Interviewer: How does a small helical binder cover exposed hydrophobic side chains on a protein's strands while satisfying the charged groups around them? That is the problem posed by this site on a DUF5680 domain-containing protein from Kurthia.

The target sequence: MGDLKAFIWKVKKSIYAENADHYVQGGLRHTTFKDGFYHFENQEIGHRYYSGHEVIYKKDEPIWTMVYSGGILNDDIGEKRLLSFLRRALVEEERTNILRGPSFYQEEHLLYLNEFYGGIDRFSGREYIRFGTHIIYELHYSGGLLD

The starting minibinder, 94 residues long: SEFLEELADALARELKEKGLSKSLINRVANVIRYFDLPNDEVEIILKGAARKAVEDGEADKLIKVLEKLIEEFKDDPEKVEAVRAALEVVKRLS

Here is the predicted structure of the unmutated complex.
């Protein structure tokens, strides 16, 4: 359990802080990351509204998954600025929760919120972003251990 | 709103008086002062503060703060509801 949480942190840093590359195959964007006995695979489709699937393997056996869908509801601040803020929120550490981002994260008039239930072994939640009084982004997610 | 400002001011005051970290005070006070949030989102913010207090080893101090605020706002069900939700989280995690 602790090793899985540590690996998820590395994945989040690689993807969201270090802007890891992806490739496109069959209309899907694929992102992978490997460290030791663990590897991560993600397939995602869509652009403003999108959905995706994450799987983590240990010694080539799938052990954890997450599915999600959501996206941009309003782009008054621009898609690039919105997604950059989202990436900064997603790498903010909250040690009692590794799922998506922290419970909240703020930069001036931008507020990221994450309401979730359960933990790494079985969870569901939603994240969203306010610009002032308006919700401009929302995504729902769920997942957990695969046995 | 005036309700959120009263809650934010009382929370910031009690967090400071009980000696919780400046980081926690700033995060919570900033959010409450900049946004007109519905009660369910205030609850998310306070739950987040509870998690941070546990992570920083300050759970006992935060429990005292939240219990003090429940007594202070005992005649204001909306404020009490949000504070009790956070109290439940810190007690569960600690």
């Amino acid at each position: 359990m602790g090793d899985l949480k540590a690996f998820i942190w590395k994945v989040k840093k690689s993807i969201y802080a270090e802007n890891a590359d992806h490739y496109v195959q069959g209309g899907l964007r694929h992102t992978t990351f490997k460290d030791g006995f663990y590897h991560f695979e993600n397939q995602e489709i869509g652009h403003r509204y999108y959905s995706g699937h994450e799987v983590i393997y240990k010694k080539d056996e799938p052990i954890w998954t997450m599915v999600y869908s959501g996206g941009i509801l309003n782009d008054d601040i621009g898609e690039k600025r919105l997604l950059s803020f989202l990436r900064r929120a997603l790498v903010e550490e909250e040690r009692t929760n590794i799922l998506r981002g922290p419970s909240f994260y703020q930069e001036e008039h931008l507020l990221y919120l994450n309401e979730f239930y359960g933990g790494i072994d079985r969870f569901s939640g939603r994240e969203y972003i306010r610009f002032g009084t308006h919700i401009i982004y929302e995504l729902h997610y769920s997942g957990g251990l695969l046995d | 709103s005036e309700f959120l400002e009263e809650l934010a001011d009382a929370l910031a005051r009690e967090l400071k008086e009980k000696g919780l970290s400046k980081s926690l005070i700033n995060r919570v006070a900033n959010v409450i002062r900049y946004f007109d949030l519905p009660n369910d989102e205030v609850e998310i913010i306070l739950k987040g503060a509870a998690r941070k207090a546990v992570e920083d080893g300050e759970a006992d101090k935060l429990i005292k703060v939240l219990e003090k605020l429940i007594e202070e706002f005992k005649d204001d069900p909306e404020k009490v509801e949000a504070v009790r939700a956070a109290l439940e989280v810190v007690k569960r995690l600690s």

Designer: All the structures and binding effects here are computed, and none is measured. Each variant is compared with the parent, meaning the best design so far.

Interviewer: In binder helix 2, R27 rests against target F104. What does R27Y do?

Designer: It is computed to be strongly unfavorable, so the parent stays. No reliable bound arrangement emerges, leaving no contacts to explain why.

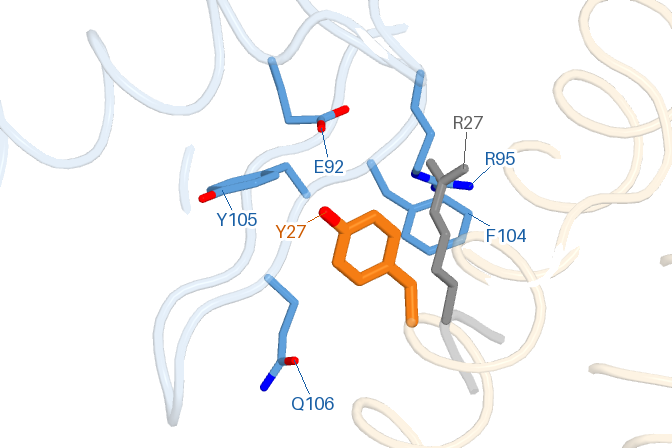
R27Y near target F104 and Q106, with the old side chain gray, the new one orange and target residues blue. Only one of the repeated predictions is pictured each time, with dashes for its possible hydrogen bonds; the discussion ignores those that don't recur across predictions.

Interviewer: D40, in helix 3, has no lasting contact with the target. What about D40N?

Designer: That variant is predicted to bind more tightly and becomes the parent. N40 grazes target E115 and Y128. Removing a negative charge near E115 probably eases repulsion.

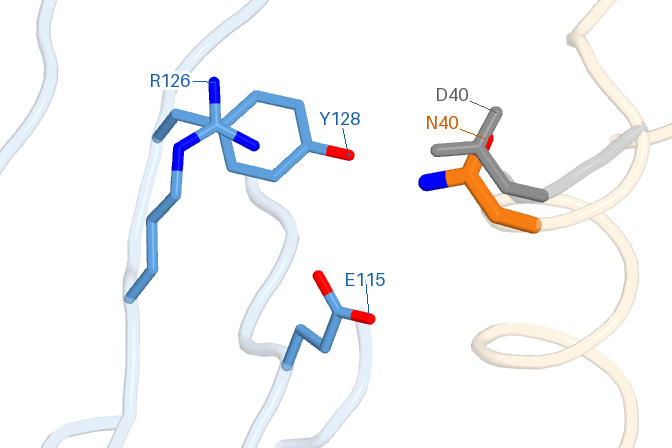
D40N beside target E115, R126 and Y128.

Interviewer: Farther along that helix, D56 brushes target R95. How does D56E fare?

Designer: Predicted binding is essentially unchanged, and D56 stays. The longer glutamate keeps the charge and the same marginal contact.

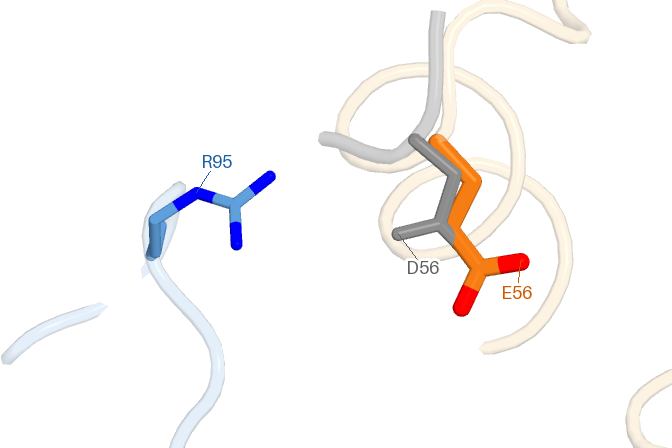
D56E beside target R95.

Interviewer: And L15M, at a helix 1 leucine with no stable target partner?

Designer: The variant is predicted to bind far more weakly and is dropped. M15 has no partner either, yet the binder sits differently on the target. Altered packing within the binder may be responsible.

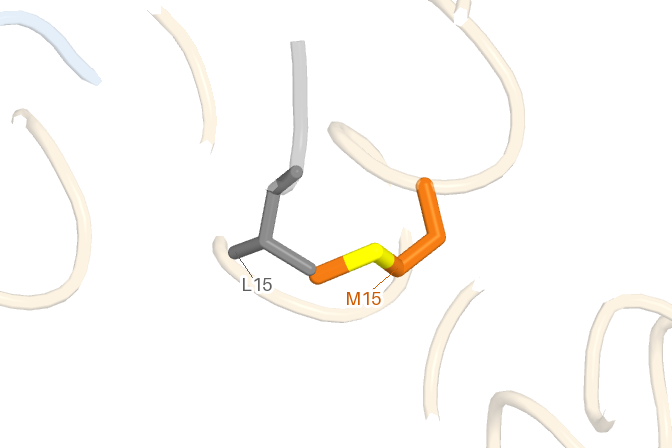
L15M, with the old binder superimposed on the new pose.

Interviewer: I44T/D56Q changes two helix 3 residues. I44 lies against target S103, L113 and E115, while D56 just reaches R95.

Designer: The pair is computed to be strongly unfavorable, and neither is kept. T44 only skims those partners and N114, Q56 loses touch with R95, and binder E55 loses a hydrogen bond and packing with target T96. The helix's grip seems to loosen, but neither edit can be blamed alone.

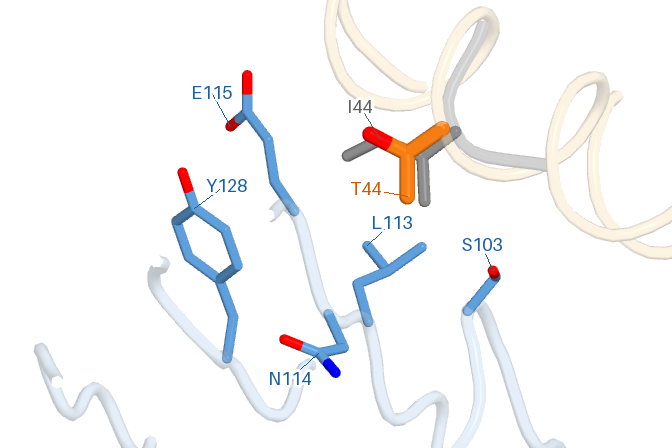
I44T among target S103, L113, N114 and E115.

Interviewer: What about E41L/V89D? E41, in helix 3, touches target L113, hydrogen-bonds to Y128 and forms a salt bridge with R130. V89, in helix 5, is off the interface.

Designer: This variant is predicted to bind much more weakly and is discarded. The pose changes, and neither new residue engages the target. Leucine cannot make glutamate's polar bonds, and aspartate could disturb the binder's hydrophobic packing, so either might contribute.

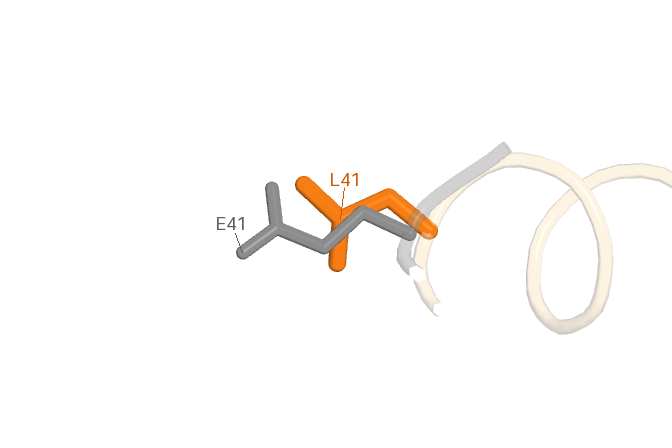
E41L, with the old binder superimposed on the new pose.

Interviewer: L11V shortens a helix 1 residue that makes no regular target contact. What follows?

Designer: It is computed to be highly unfavorable, so L11 remains. V11 is also off the interface. Binder F35 gains contact with target G132, and binder R51 a hydrogen bond to S103, which doesn't explain the loss. A smaller, beta-branched residue may support the helical fold less well.

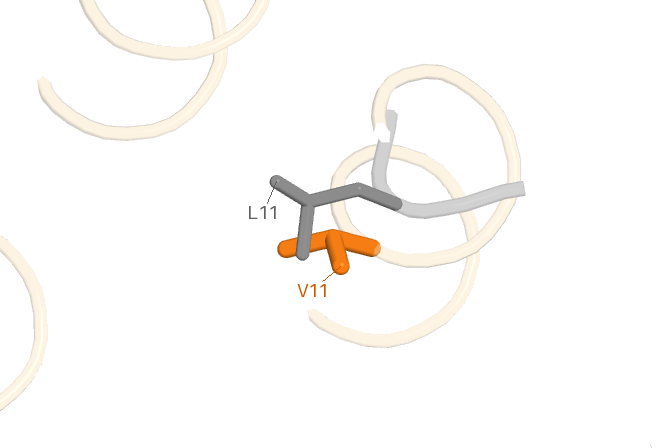
L11V in the binder.

Interviewer: P38, in the loop before helix 3, lightly touches target R130. What happens with P38S?

Designer: The edit is computed to be favorable and joins D40N in the parent. S38 makes no lasting contact itself, but binder F35 now meets R130, the backbone of binder D36 hydrogen-bonds to that arginine, and N40 hydrogen-bonds to target E115. Binder L37 leaves target L111. Replacing the rigid proline plausibly lets the loop settle against the strands.

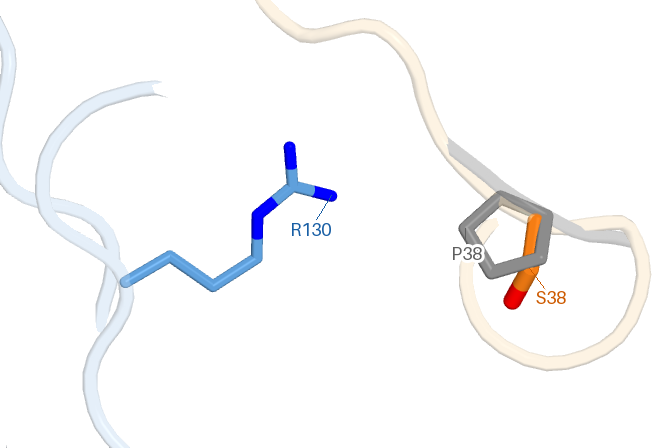
P38S near target R130.

Interviewer: In helix 3, I44 now contacts target L113 and E115, and I45 contacts F104 and L113. How does I44N/I45L compare?

Designer: It is predicted to bind more weakly, so both isoleucines stay. N44 hydrogen-bonds to E115, but binder N40 stops doing so. L45 retains F104, and neither new residue reaches L113. Uncovering that leucine may be the cost, though the edits aren't separated.

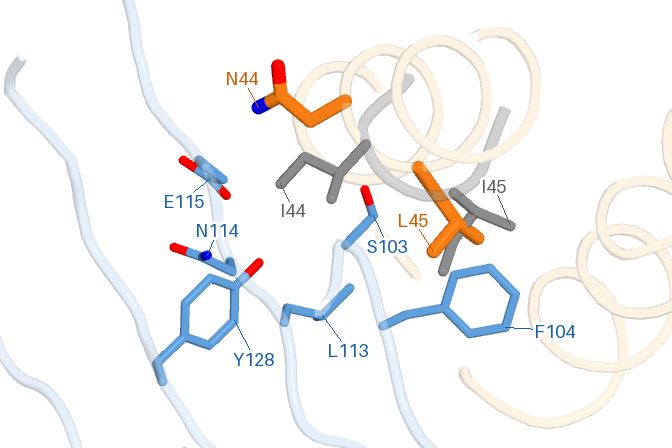
I44N/I45L near target F104, L113 and E115.

Interviewer: D56 still grazes target R95. What does D56E do in this parent?

Designer: It is again computed to be neutral and is not kept. E56 has no persistent partner, and a new hydrogen bond from binder K52 to the backbone of target E93 brings no evident benefit.

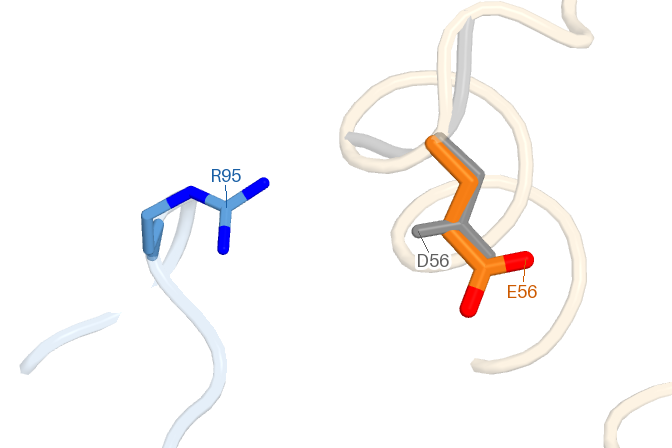
D56E near target R95.

Interviewer: N30E adds a charge in helix 2, where N30 skims target Q106. What is the effect?

Designer: The variant is predicted to bind about as well as the parent, which stays. E30 also only skims Q106, suggesting a peripheral position.

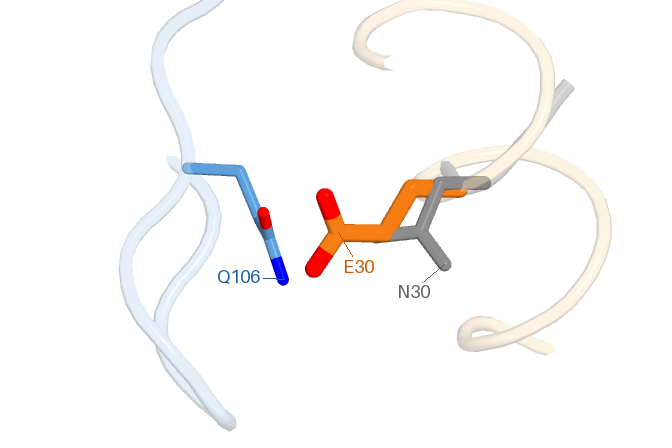
N30E beside target Q106.

Interviewer: And R27D/Y34Q, on the same helix? Here R27 brushes target F104, while Y34 lies against E108 and H109 and hydrogen-bonds to the histidine.

Designer: Together they are computed to be strongly unfavorable and are dropped. There is no dependable pose to interpret. The charge reversal, the lost aromatic ring or both could matter.

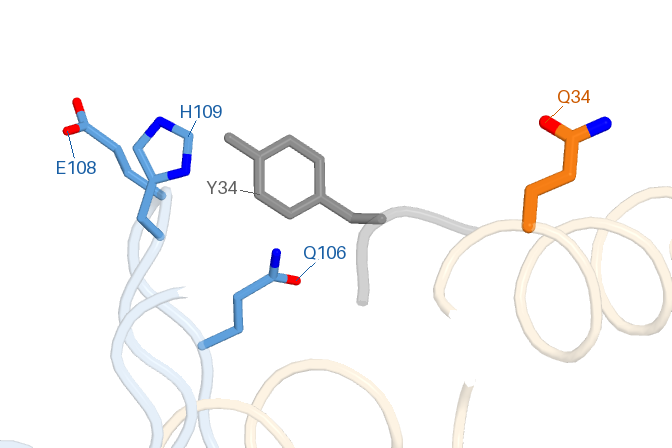
Y34Q near target Q106, E108 and H109, with the variant superimposed on the earlier design's pose.

Interviewer: What about I44T alone, at the isoleucine touching target L113 and E115?

Designer: Predicted binding hardly changes, and I44 stays. T44 keeps L113 but not E115, so its methyl group may supply enough packing. That casts suspicion on D56Q in the earlier pair, although the parent there is different.

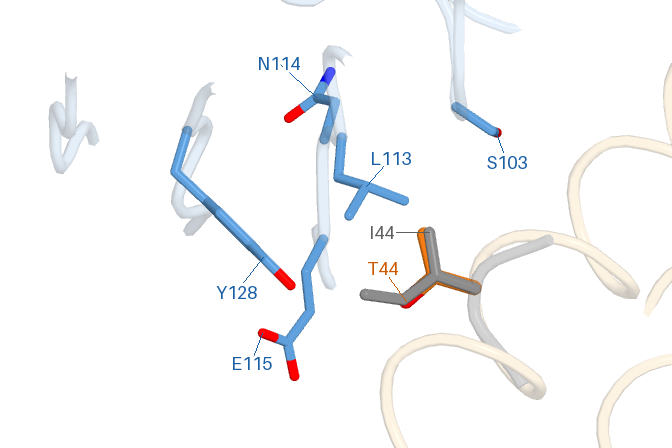
I44T beside target L113 and E115.

Interviewer: I44M puts a longer side chain at that same contact. How does it fare?

Designer: It is computed to be unfavorable and is set aside. M44 contacts target L113, N114 and E115, but binder R51 loses its hydrogen bonds to target T96 and its contact with N97. Accommodating methionine may disturb interactions farther along the helix.

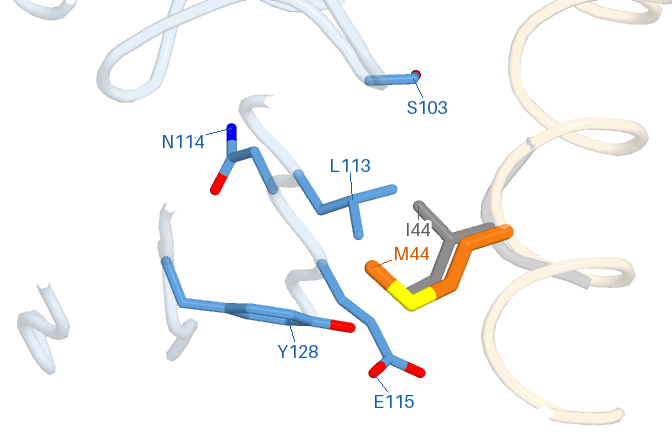
I44M beside target L113, N114 and E115.

Interviewer: R51 itself, in helix 3, forms a salt bridge with target E94, hydrogen-bonds to T96 and touches N97 and F116. What does R51N do?

Designer: The variant is predicted to bind more weakly, so arginine stays. N51 hydrogen-bonds to E94 and T96, but the salt bridge and the N97 and F116 contacts disappear. Binder E55 also loses a hydrogen bond to T96. Asparagine apparently cannot replace arginine's charge and reach.

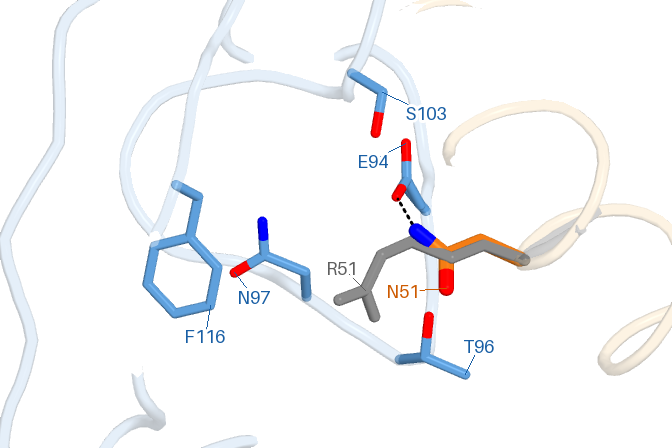
R51N among target E94, T96, N97 and F116.

Interviewer: Consider G48S/V89A. G48, in helix 3, sits just within reach of target E94, S103 and F104, and V89 has no target partner.

Designer: This pair is computed to be unfavorable and is not carried forward. S48 presses against F104 and binder R27 gains a salt bridge to E94, but I44 loses target L113 and R51 loses packing against E94. Serine may crowd a close approach, or alanine may weaken internal packing.

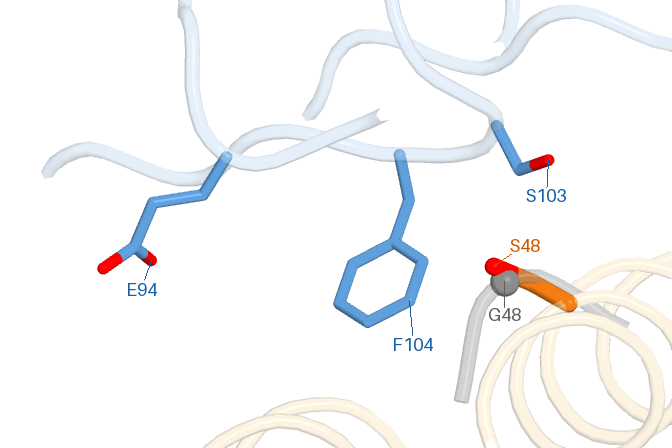
G48S near target E94, S103 and F104.

Interviewer: L15M/L20F combines the helix 1 methionine with a loop edit. Neither leucine holds onto the target. What is the outcome?

Designer: The variant is predicted to bind more tightly and becomes the parent. Neither new residue engages the target, and binder I45 loses target L113, so the contacts offer no explanation. Since L15M alone is strongly unfavorable in an earlier parent, F20 may repack with M15, or S38 may change the context. No variant isolates L20F.

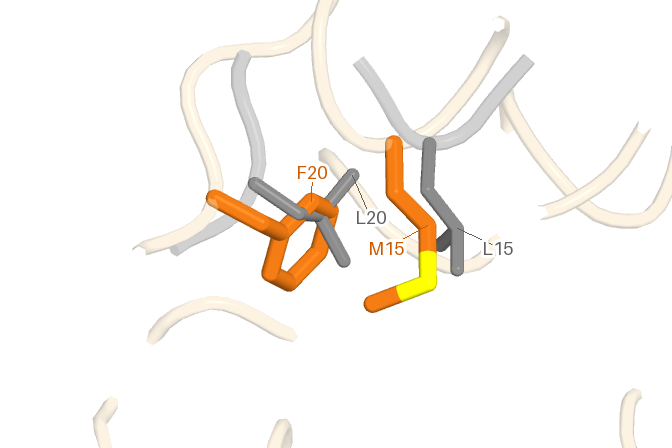
L15M/L20F in the binder.

Interviewer: Which design is best overall?

Designer: The one carrying L15M/L20F/P38S/D40N. It is predicted to bind far more tightly than the start, with a confidently modelled interface.

Its sequence: SEFLEELADALAREMKEKGFSKSLINRVANVIRYFDLSNNEVEIILKGAARKAVEDGEADKLIKVLEKLIEEFKDDPEKVEAVRAALEVVKRLS

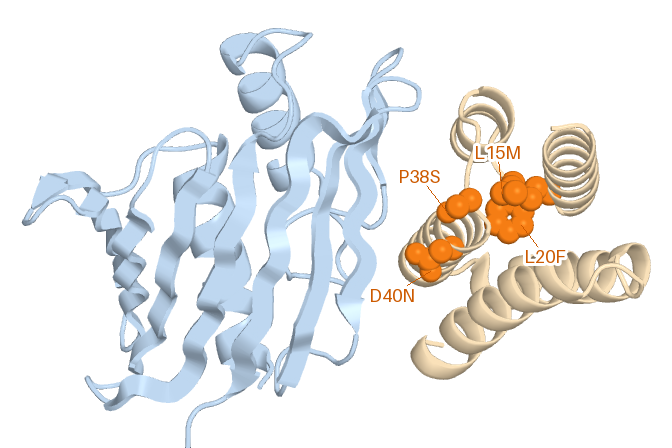
The final complex, with the target pale blue, the binder pale orange and side chains that differ from the start as orange spheres.

Interviewer: So what does this target want from a binder?

Designer: The predictions favor a hydrophobic center with polar anchors around it. Binder V31, F35, I44 and I45 cover target F104, L110, L111 and L113, flanked by R27 on F104 and Y34 on H109. At one end, binder E41 pairs with target Y128 and R130, neutral N40 meets E115, and a loop without proline at 38 offers its backbone to R130. At the other, long, charged R51 and E55 hold the target loop from E94 to N97.

They favor keeping R27 and a beta-branched residue at 44, and, less certainly, glycine at 48. They argue against a negative charge at 40, methionine at 44 and a short side chain at 51. Positions away from the target, such as 11 and 15, also need care, because an edit there can change predicted binding greatly, and its effect may depend on the rest of the binder.